# Minibinder substitutions against UDP-N-acetylbacillosamine N-acetyltransferase

The target is UDP-N-acetylbacillosamine N-acetyltransferase from *Fusobacterium perfoetens*.

Target sequence, possibly a single domain: MDHDCVIADYTHISIGAHVAGTVNIGECTWIGAGAIVCNNLSICAECMIGAGALVLRNIIDSGTYIGVPAKLKE

Starting minibinder: PAKLSKKEKKNLRQVLHAMVEGDNFDLLAAFFKNFLPEEEAERITAKFRRIYEAYGGKIGDAIEKMLEVLEEMAANSPELRRMLDAVGQ

All structures and binding effects described here are computed predictions, not measurements.

## N11G+Q14N+M19L+L27R

N11G+Q14N+M19L+L27R is computed to be strongly unfavorable against the starting design, which remains the reference. In helix 1 of the reference, N11 rests on target P69, Q14 grazes target L56 and P69, and M19 lies against target L54. In helix 2, L27 covers target A20 and C38.

The variant cannot be placed on the target with confidence, so its contacts are unknown. A charged arginine on the nonpolar patch under L27 is a plausible cause, though the other substitutions may contribute.

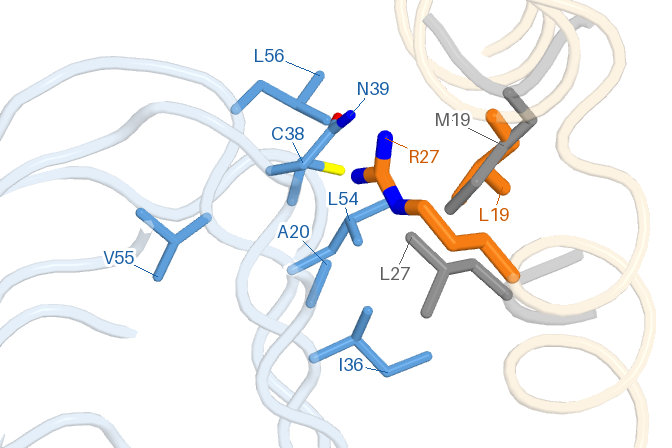
L27R and M19L overlaid on the reference pose near target A20, C38 and L54, with old side chains gray, new ones orange and target residues blue. In every panel, a dashed line is a polar contact in that particular model; the text follows the consensus of the predictions, so the two can differ.

## Q14E+A18V+A30I

Q14E+A18V+A30I is computed to be favorable and becomes the reference. Where glutamine only skimmed the surface, E14 lies against target L56, R57 and P69 and forms salt bridges with target R57 and K71. One turn along helix 1, V18 makes firm contact with target L56, which alanine hardly reached. In helix 2, I30 keeps the contact with target H18 and extends to target I36, which binder F31 now also meets.

Both charge pairing and fuller hydrophobic packing probably help, but their shares cannot be separated.

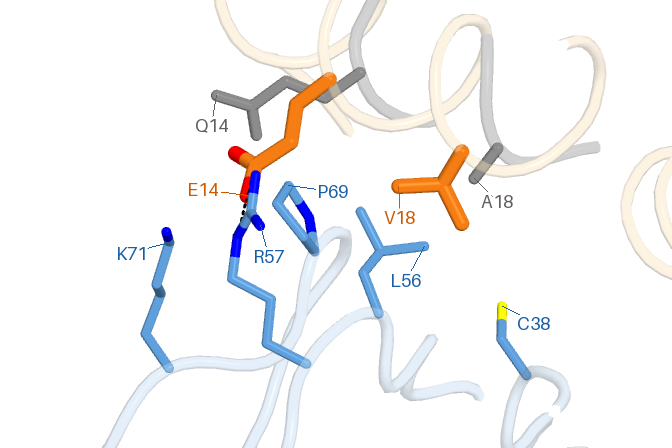
Q14E and A18V with target L56, R57, P69 and K71.

## N11G+E72K

The computed effect of N11G+E72K is unfavorable. Glycine gives up the contact of N11 with target P69, while position 72 in helix 4 makes no lasting contact as either residue. Elsewhere, E14 loses its salt bridge to target K71, and binder G88 gains a backbone hydrogen bond with target V68. Glycine may loosen helix 1 near E14, although an effect of the charge reversal cannot be excluded.

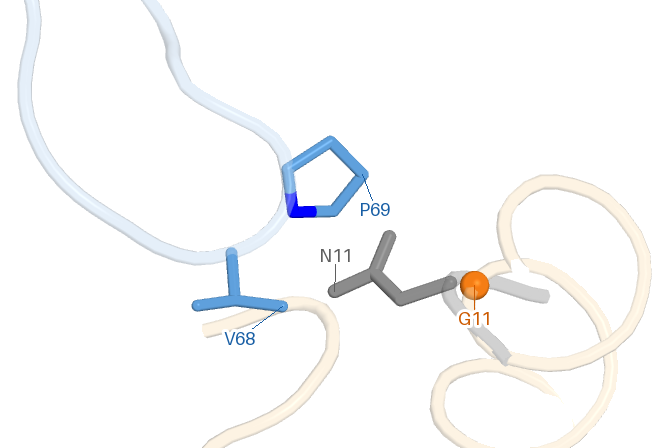
N11G beside target V68 and P69.

## L27M+V87L

L27M+V87L is computed to be unfavorable. In the current reference, L27 touches target H18, A20, I36 and C38, and methionine retains all but I36. In helix 5, leucine at 87 meets target V68 as valine did. Binder E14 also slips off target L56. Branched leucine may fill the patch under position 27 better than flexible methionine, but neither substitution is tested alone.

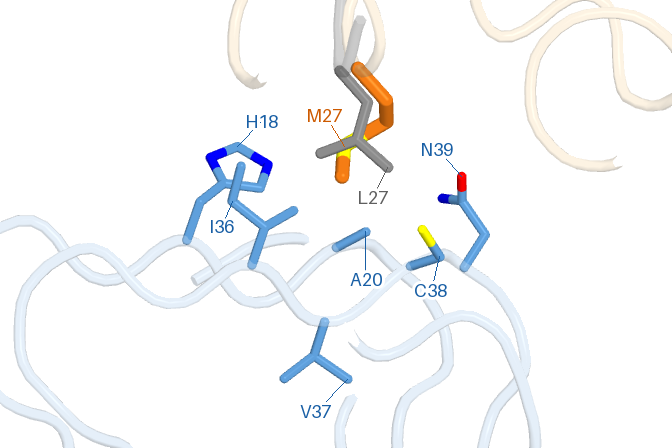
L27M with target H18, A20, I36 and C38.

## N11G+M19L+L27T+F31L

Together, N11G+M19L+L27T+F31L are computed to be unfavorable. G11 only brushes target P69, and L19 trades methionine's packing against target C38 and L54 for glancing contact with C38 and L56. The shorter, more polar T27 scarcely reaches the patch that leucine covered. In helix 2, L31 holds target I36 and V68 but loses target L54.

New contacts from V15 to target P69 and from the G88 backbone to target V68 do not compensate. The likely cost is thinner packing across both helices.

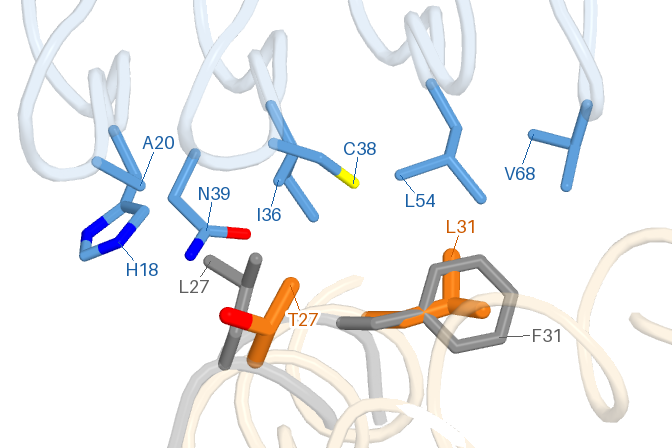
F31L and L27T with target H18, I36, C38, L54 and V68.

## N24D+F31K+N34S+V87A

N24D+F31K+N34S+V87A has an unfavorable computed effect. Loop residue D24 preserves the hydrogen bond to target N39. K31 still touches target I36 and hydrogen-bonds to the backbone of target G52, but gives up the ring's contacts with target L54 and V68. In helix 2, S34 loses asparagine's hydrogen bond to the backbone of target G34, and A87 hardly reaches target V68.

Binder V15 picks up target V68 and P69, while M19 leaves target C38. The lost packing and hydrogen bond appear to outweigh the gains.

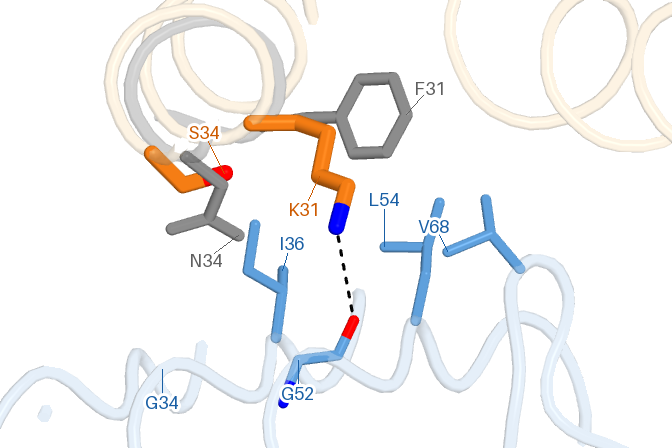
F31K and N34S with target G34, I36, G52, L54 and V68.

## F35Y+Y52G

F35Y+Y52G is computed to be favorable, and both substitutions join the reference. F35 in helix 2 had no persistent target contact, whereas tyrosine lightly touches target G52 and V68. Binder position 52, in helix 3, stays off the interface before and after. So small a change in contacts does not explain the gain, and either substitution could be responsible.

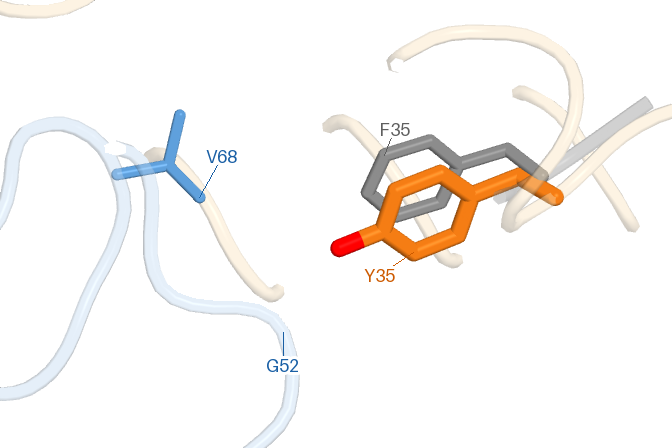
F35Y beside target G52 and V68.

## E14Q+V15Q

E14Q+V15Q is computed to be strongly unfavorable. In the reference, E14 pairs with target R57 and K71, and its helix 1 neighbor V15 sits against target L54 and L56. No reliable binding pose emerges for the variant. Glutamine removes the negative charge at 14 and puts a longer, polar group against the leucines at 15, so the pair probably undermines adjacent electrostatic and hydrophobic anchors at once.

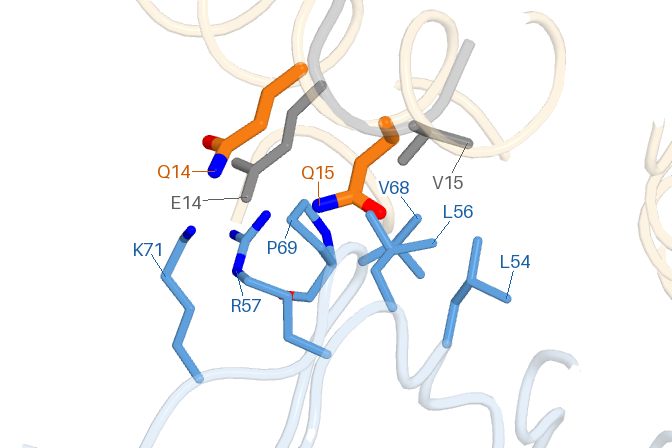
V15Q and E14Q overlaid on the reference pose near target L54, L56, R57 and K71.

## M19L+N24E+G56P+M73R

The computed effect of M19L+N24E+G56P+M73R is favorable, making this variant the reference. L19 settles against target L56, whereas methionine touched target C38 and L54. N24 had only marginal contact with target N39 in the previous reference, and the longer glutamate restores a hydrogen bond. Binder P56, in a loop, and R73, in helix 4, stay clear of the target like the residues they replace.

V15 gains target V68, while E14, L27 and F31 lose target L56, H18 and L54, respectively. The hydrogen bond may drive the gain, or proline may stiffen its loop. M19L also appeared in two unfavorable variants, so its own contribution is uncertain.

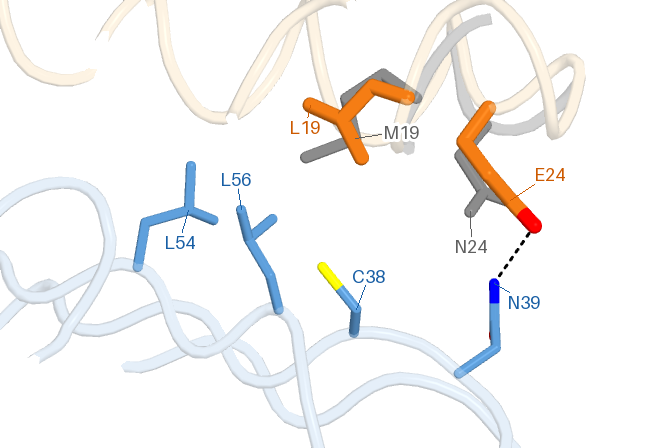
M19L and N24E with target C38, N39, L54 and L56.

## K10E+F25Y+L36M

K10E+F25Y+L36M is computed to be roughly neutral and is not carried forward. These positions lie in helix 1, helix 2 and a loop, respectively, and none engages the target steadily before or after. The charge reversal at 10 forms no salt bridge, which suggests that an acidic residue on helix 1 needs the right placement to help.

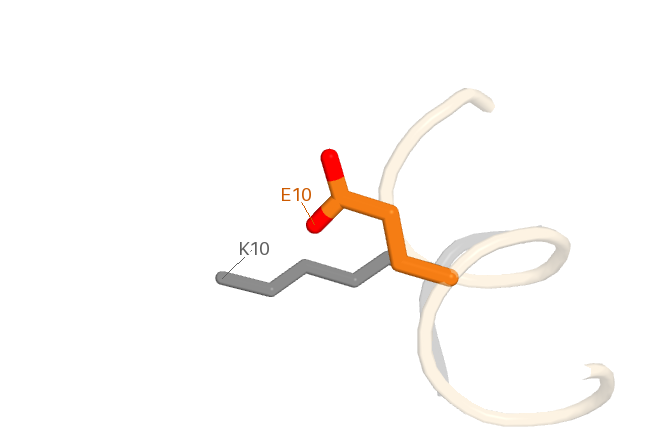
K10E, with no target residue close enough to draw.

## E79S+M83F+D85A

E79S+M83F+D85A is computed to be unfavorable. All three positions are in helix 5 and lack stable target contacts in either design. At the interface, V15 shifts from target V68 to L56, and F31 regains target L54. These rearrangements do not clearly explain the result, and an indirect effect on the binder's fold is possible.

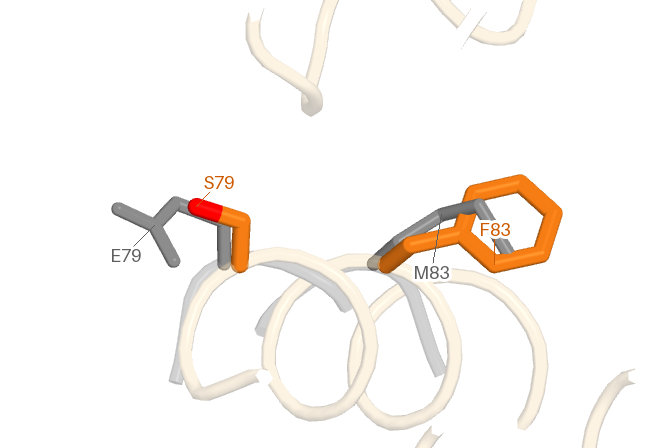
E79S and M83F, with no target residue near enough to show.

## A2I+V15I+K65E

For A2I+V15I+K65E, the computed effect is strongly unfavorable. Position 2 in the N-terminal loop and position 65 in helix 4 remain off the interface. I15 keeps valine's contacts with target L54, V68 and P69 and adds target L56. F31 gains target L54, while E14 loses target P69.

The contacts do not account for so large a penalty. Isoleucine may crowd a tight site and shift helix 1, but the other substitutions could also matter.

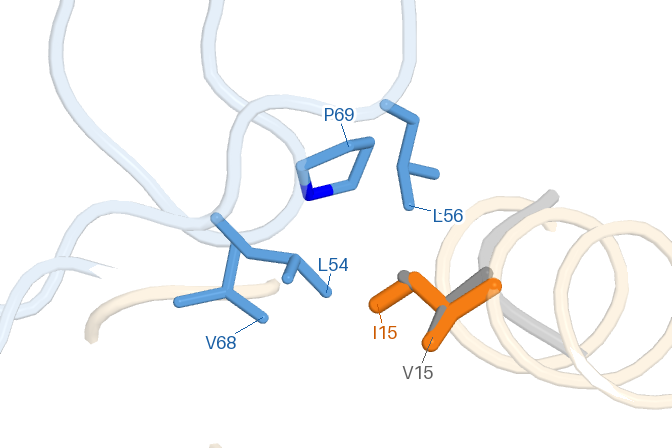
V15I among target L54, L56, V68 and P69.

## N11V+E14K+F31L

N11V+E14K+F31L is computed to be strongly unfavorable. In the reference, N11 touches target P69, E14 bridges target R57 and K71, and F31 lies on target I36 and V68. The variant yields no trustworthy complex for comparison. Lysine at 14 would face positive charges, making repulsion a likely cause, perhaps compounded by the loss of the aromatic ring at 31.

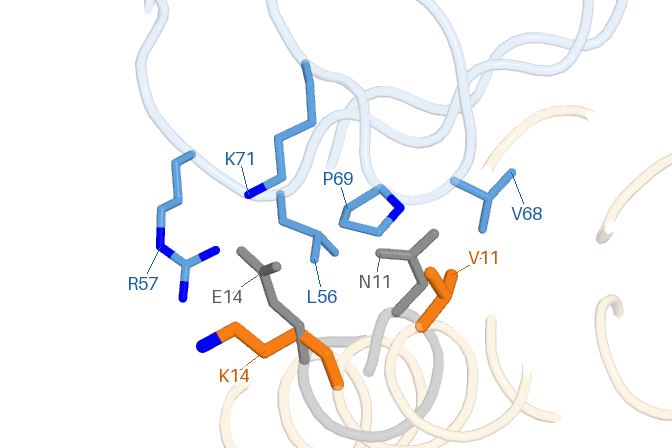
E14K and N11V overlaid on the reference pose near target R57, P69 and K71.

## E14I+V18I

E14I+V18I has an unfavorable computed effect. I14 cannot form the salt bridges to target R57 and K71, and only skims target L56 and P69. I18 contacts target L56 as valine did. Binder N11 gains a hydrogen bond to target K71 and V15 reaches target L56, but neither rescues the variant. Because position 18 keeps its partner, the missing charge at 14 is the likelier explanation.

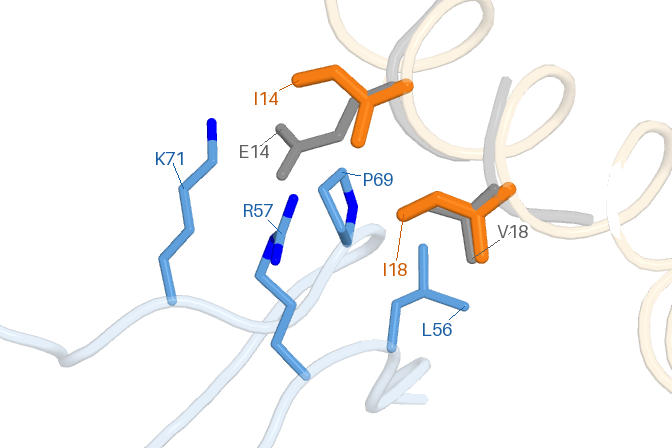
E14I and V18I with target L56, R57, P69 and K71.

## L19I+I30A+V87I

L19I+I30A+V87I is computed to be strongly unfavorable. Isoleucine at 19 loses leucine's contact with target L56, and alanine at 30 retains target H18 but falls short of target I36. I87 preserves the contact with target V68. Lost hydrophobic packing on both helices is the probable cause. Leucine and isoleucine are the same size, so the change at 19 suggests that branching matters there.

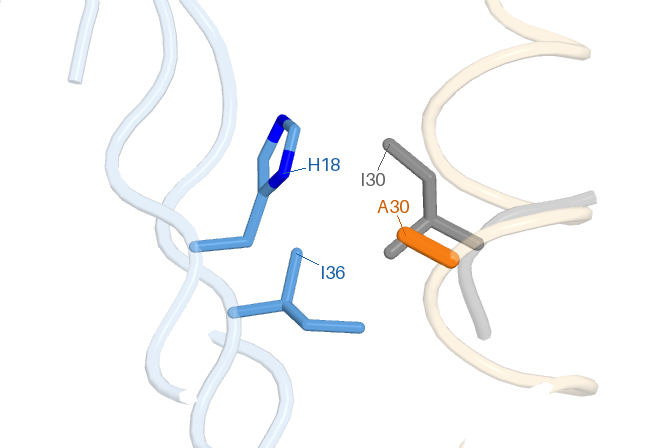
I30A beside target H18 and I36.

## L36M+L67F

L36M+L67F is computed to make little difference, and the reference stands. Neither binder position, 36 in a loop or 67 in helix 4, holds a target contact with the old or new side chain. L36M has now appeared in two neutral variants, which suggests that it is tolerated.

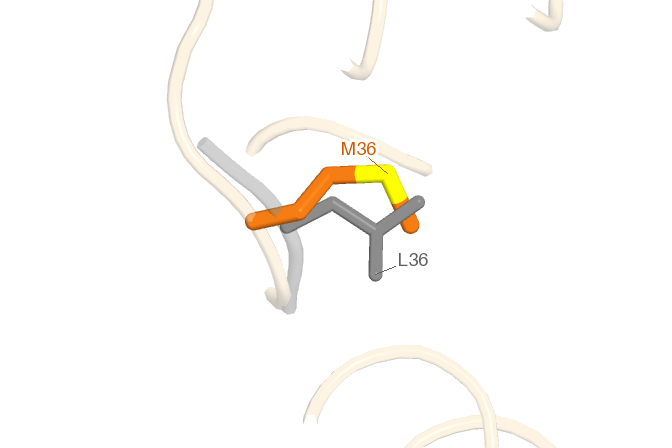
L36M, with no target residue within drawing range.

## V15F+V18W+L19W+E24S

The computed effect of V15F+V18W+L19W+E24S is strongly unfavorable. In the reference, V15 fits against target L54, V68 and P69, V18 and L19 share target L56, and E24 hydrogen-bonds to target N39. The variant has no dependable placement on the target. Three large aromatic groups on one face of helix 1 probably prevent a close approach, and serine may be too short to reach target N39.

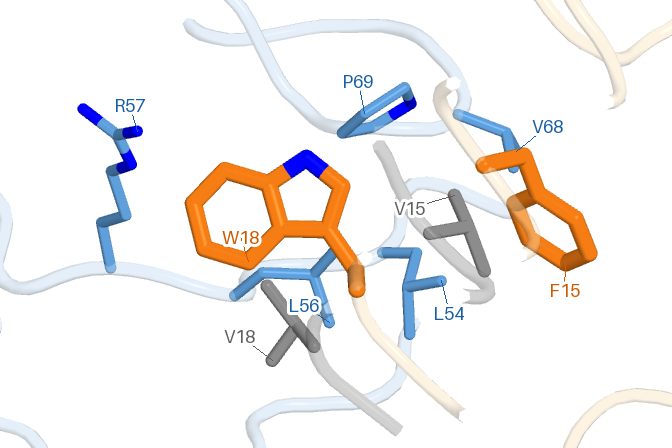
V15F and V18W overlaid on the reference pose near target L54, L56, V68 and P69.

## E14H+F31W

E14H+F31W is computed to be strongly unfavorable. H14 keeps only the contact with target P69, losing the salt bridges to target R57 and K71. W31 retains target I36 and V68 and adds target L54, while binder V15 comes off target V68. Loss of the negative charge fits the other variants that replace E14, although the bulkier ring at 31 may also disturb nearby packing.

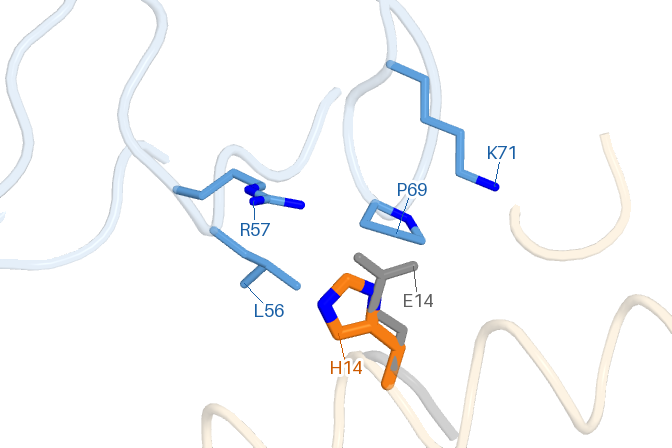
E14H with target L56, R57, P69 and K71.

## Q14E+A18V+M19L+N24E+A30I+F35Y+Y52G+G56P+M73R

The best design overall combines Q14E+A18V+A30I, F35Y+Y52G and M19L+N24E+G56P+M73R. It is computed to be far more favorable than the starting design, and its interface is predicted with confidence.

Final sequence: PAKLSKKEKKNLREVLHVLVEGDEFDLLAIFFKNYLPEEEAERITAKFRRIGEAYPGKIGDAIEKMLEVLEERAANSPELRRMLDAVGQ

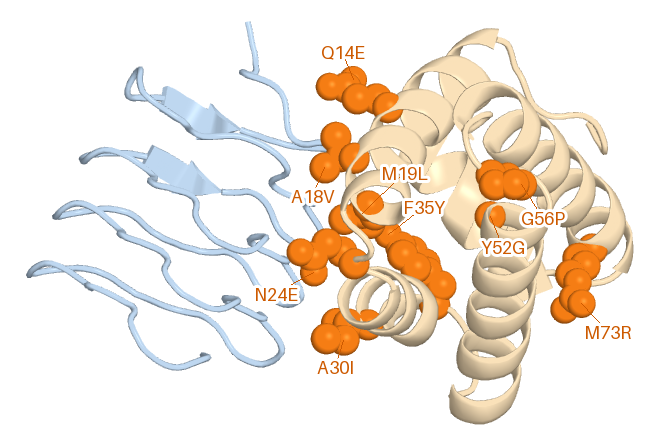
The final complex, with the target pale blue, the binder pale orange and side chains that differ from the start as orange spheres.

## What the predictions favor on this target

The clearest predicted preference is for glutamate at binder position 14, paired with target R57 and K71. Every variant replacing it, with glutamine, lysine, isoleucine or histidine, is unfavorable, though each carries other substitutions too.

Beside that charge, the predictions favor compact aliphatic residues on helix 1: V15 against target L54, V68 and P69, and V18 and L19 against target L56. Helix 2 does best with substantial nonpolar side chains: L27 on target A20 and C38, I30 on target H18 and I36, and F31 on target I36 and V68. N11 and V87 add packing against target P69 and V68, respectively. Polar side chains with enough reach complete the interface, E24 bonding to target N39 and N34 to the backbone of target G34.

The predictions argue against glycine at 11, polar or charged residues at 15, 27 and 31, smaller side chains at the helix 2 contacts, and extra bulk at 15, 18 and 19. Larger residues can add contacts in variants that still fare much worse, so fit and charge pairing appear to matter more than size.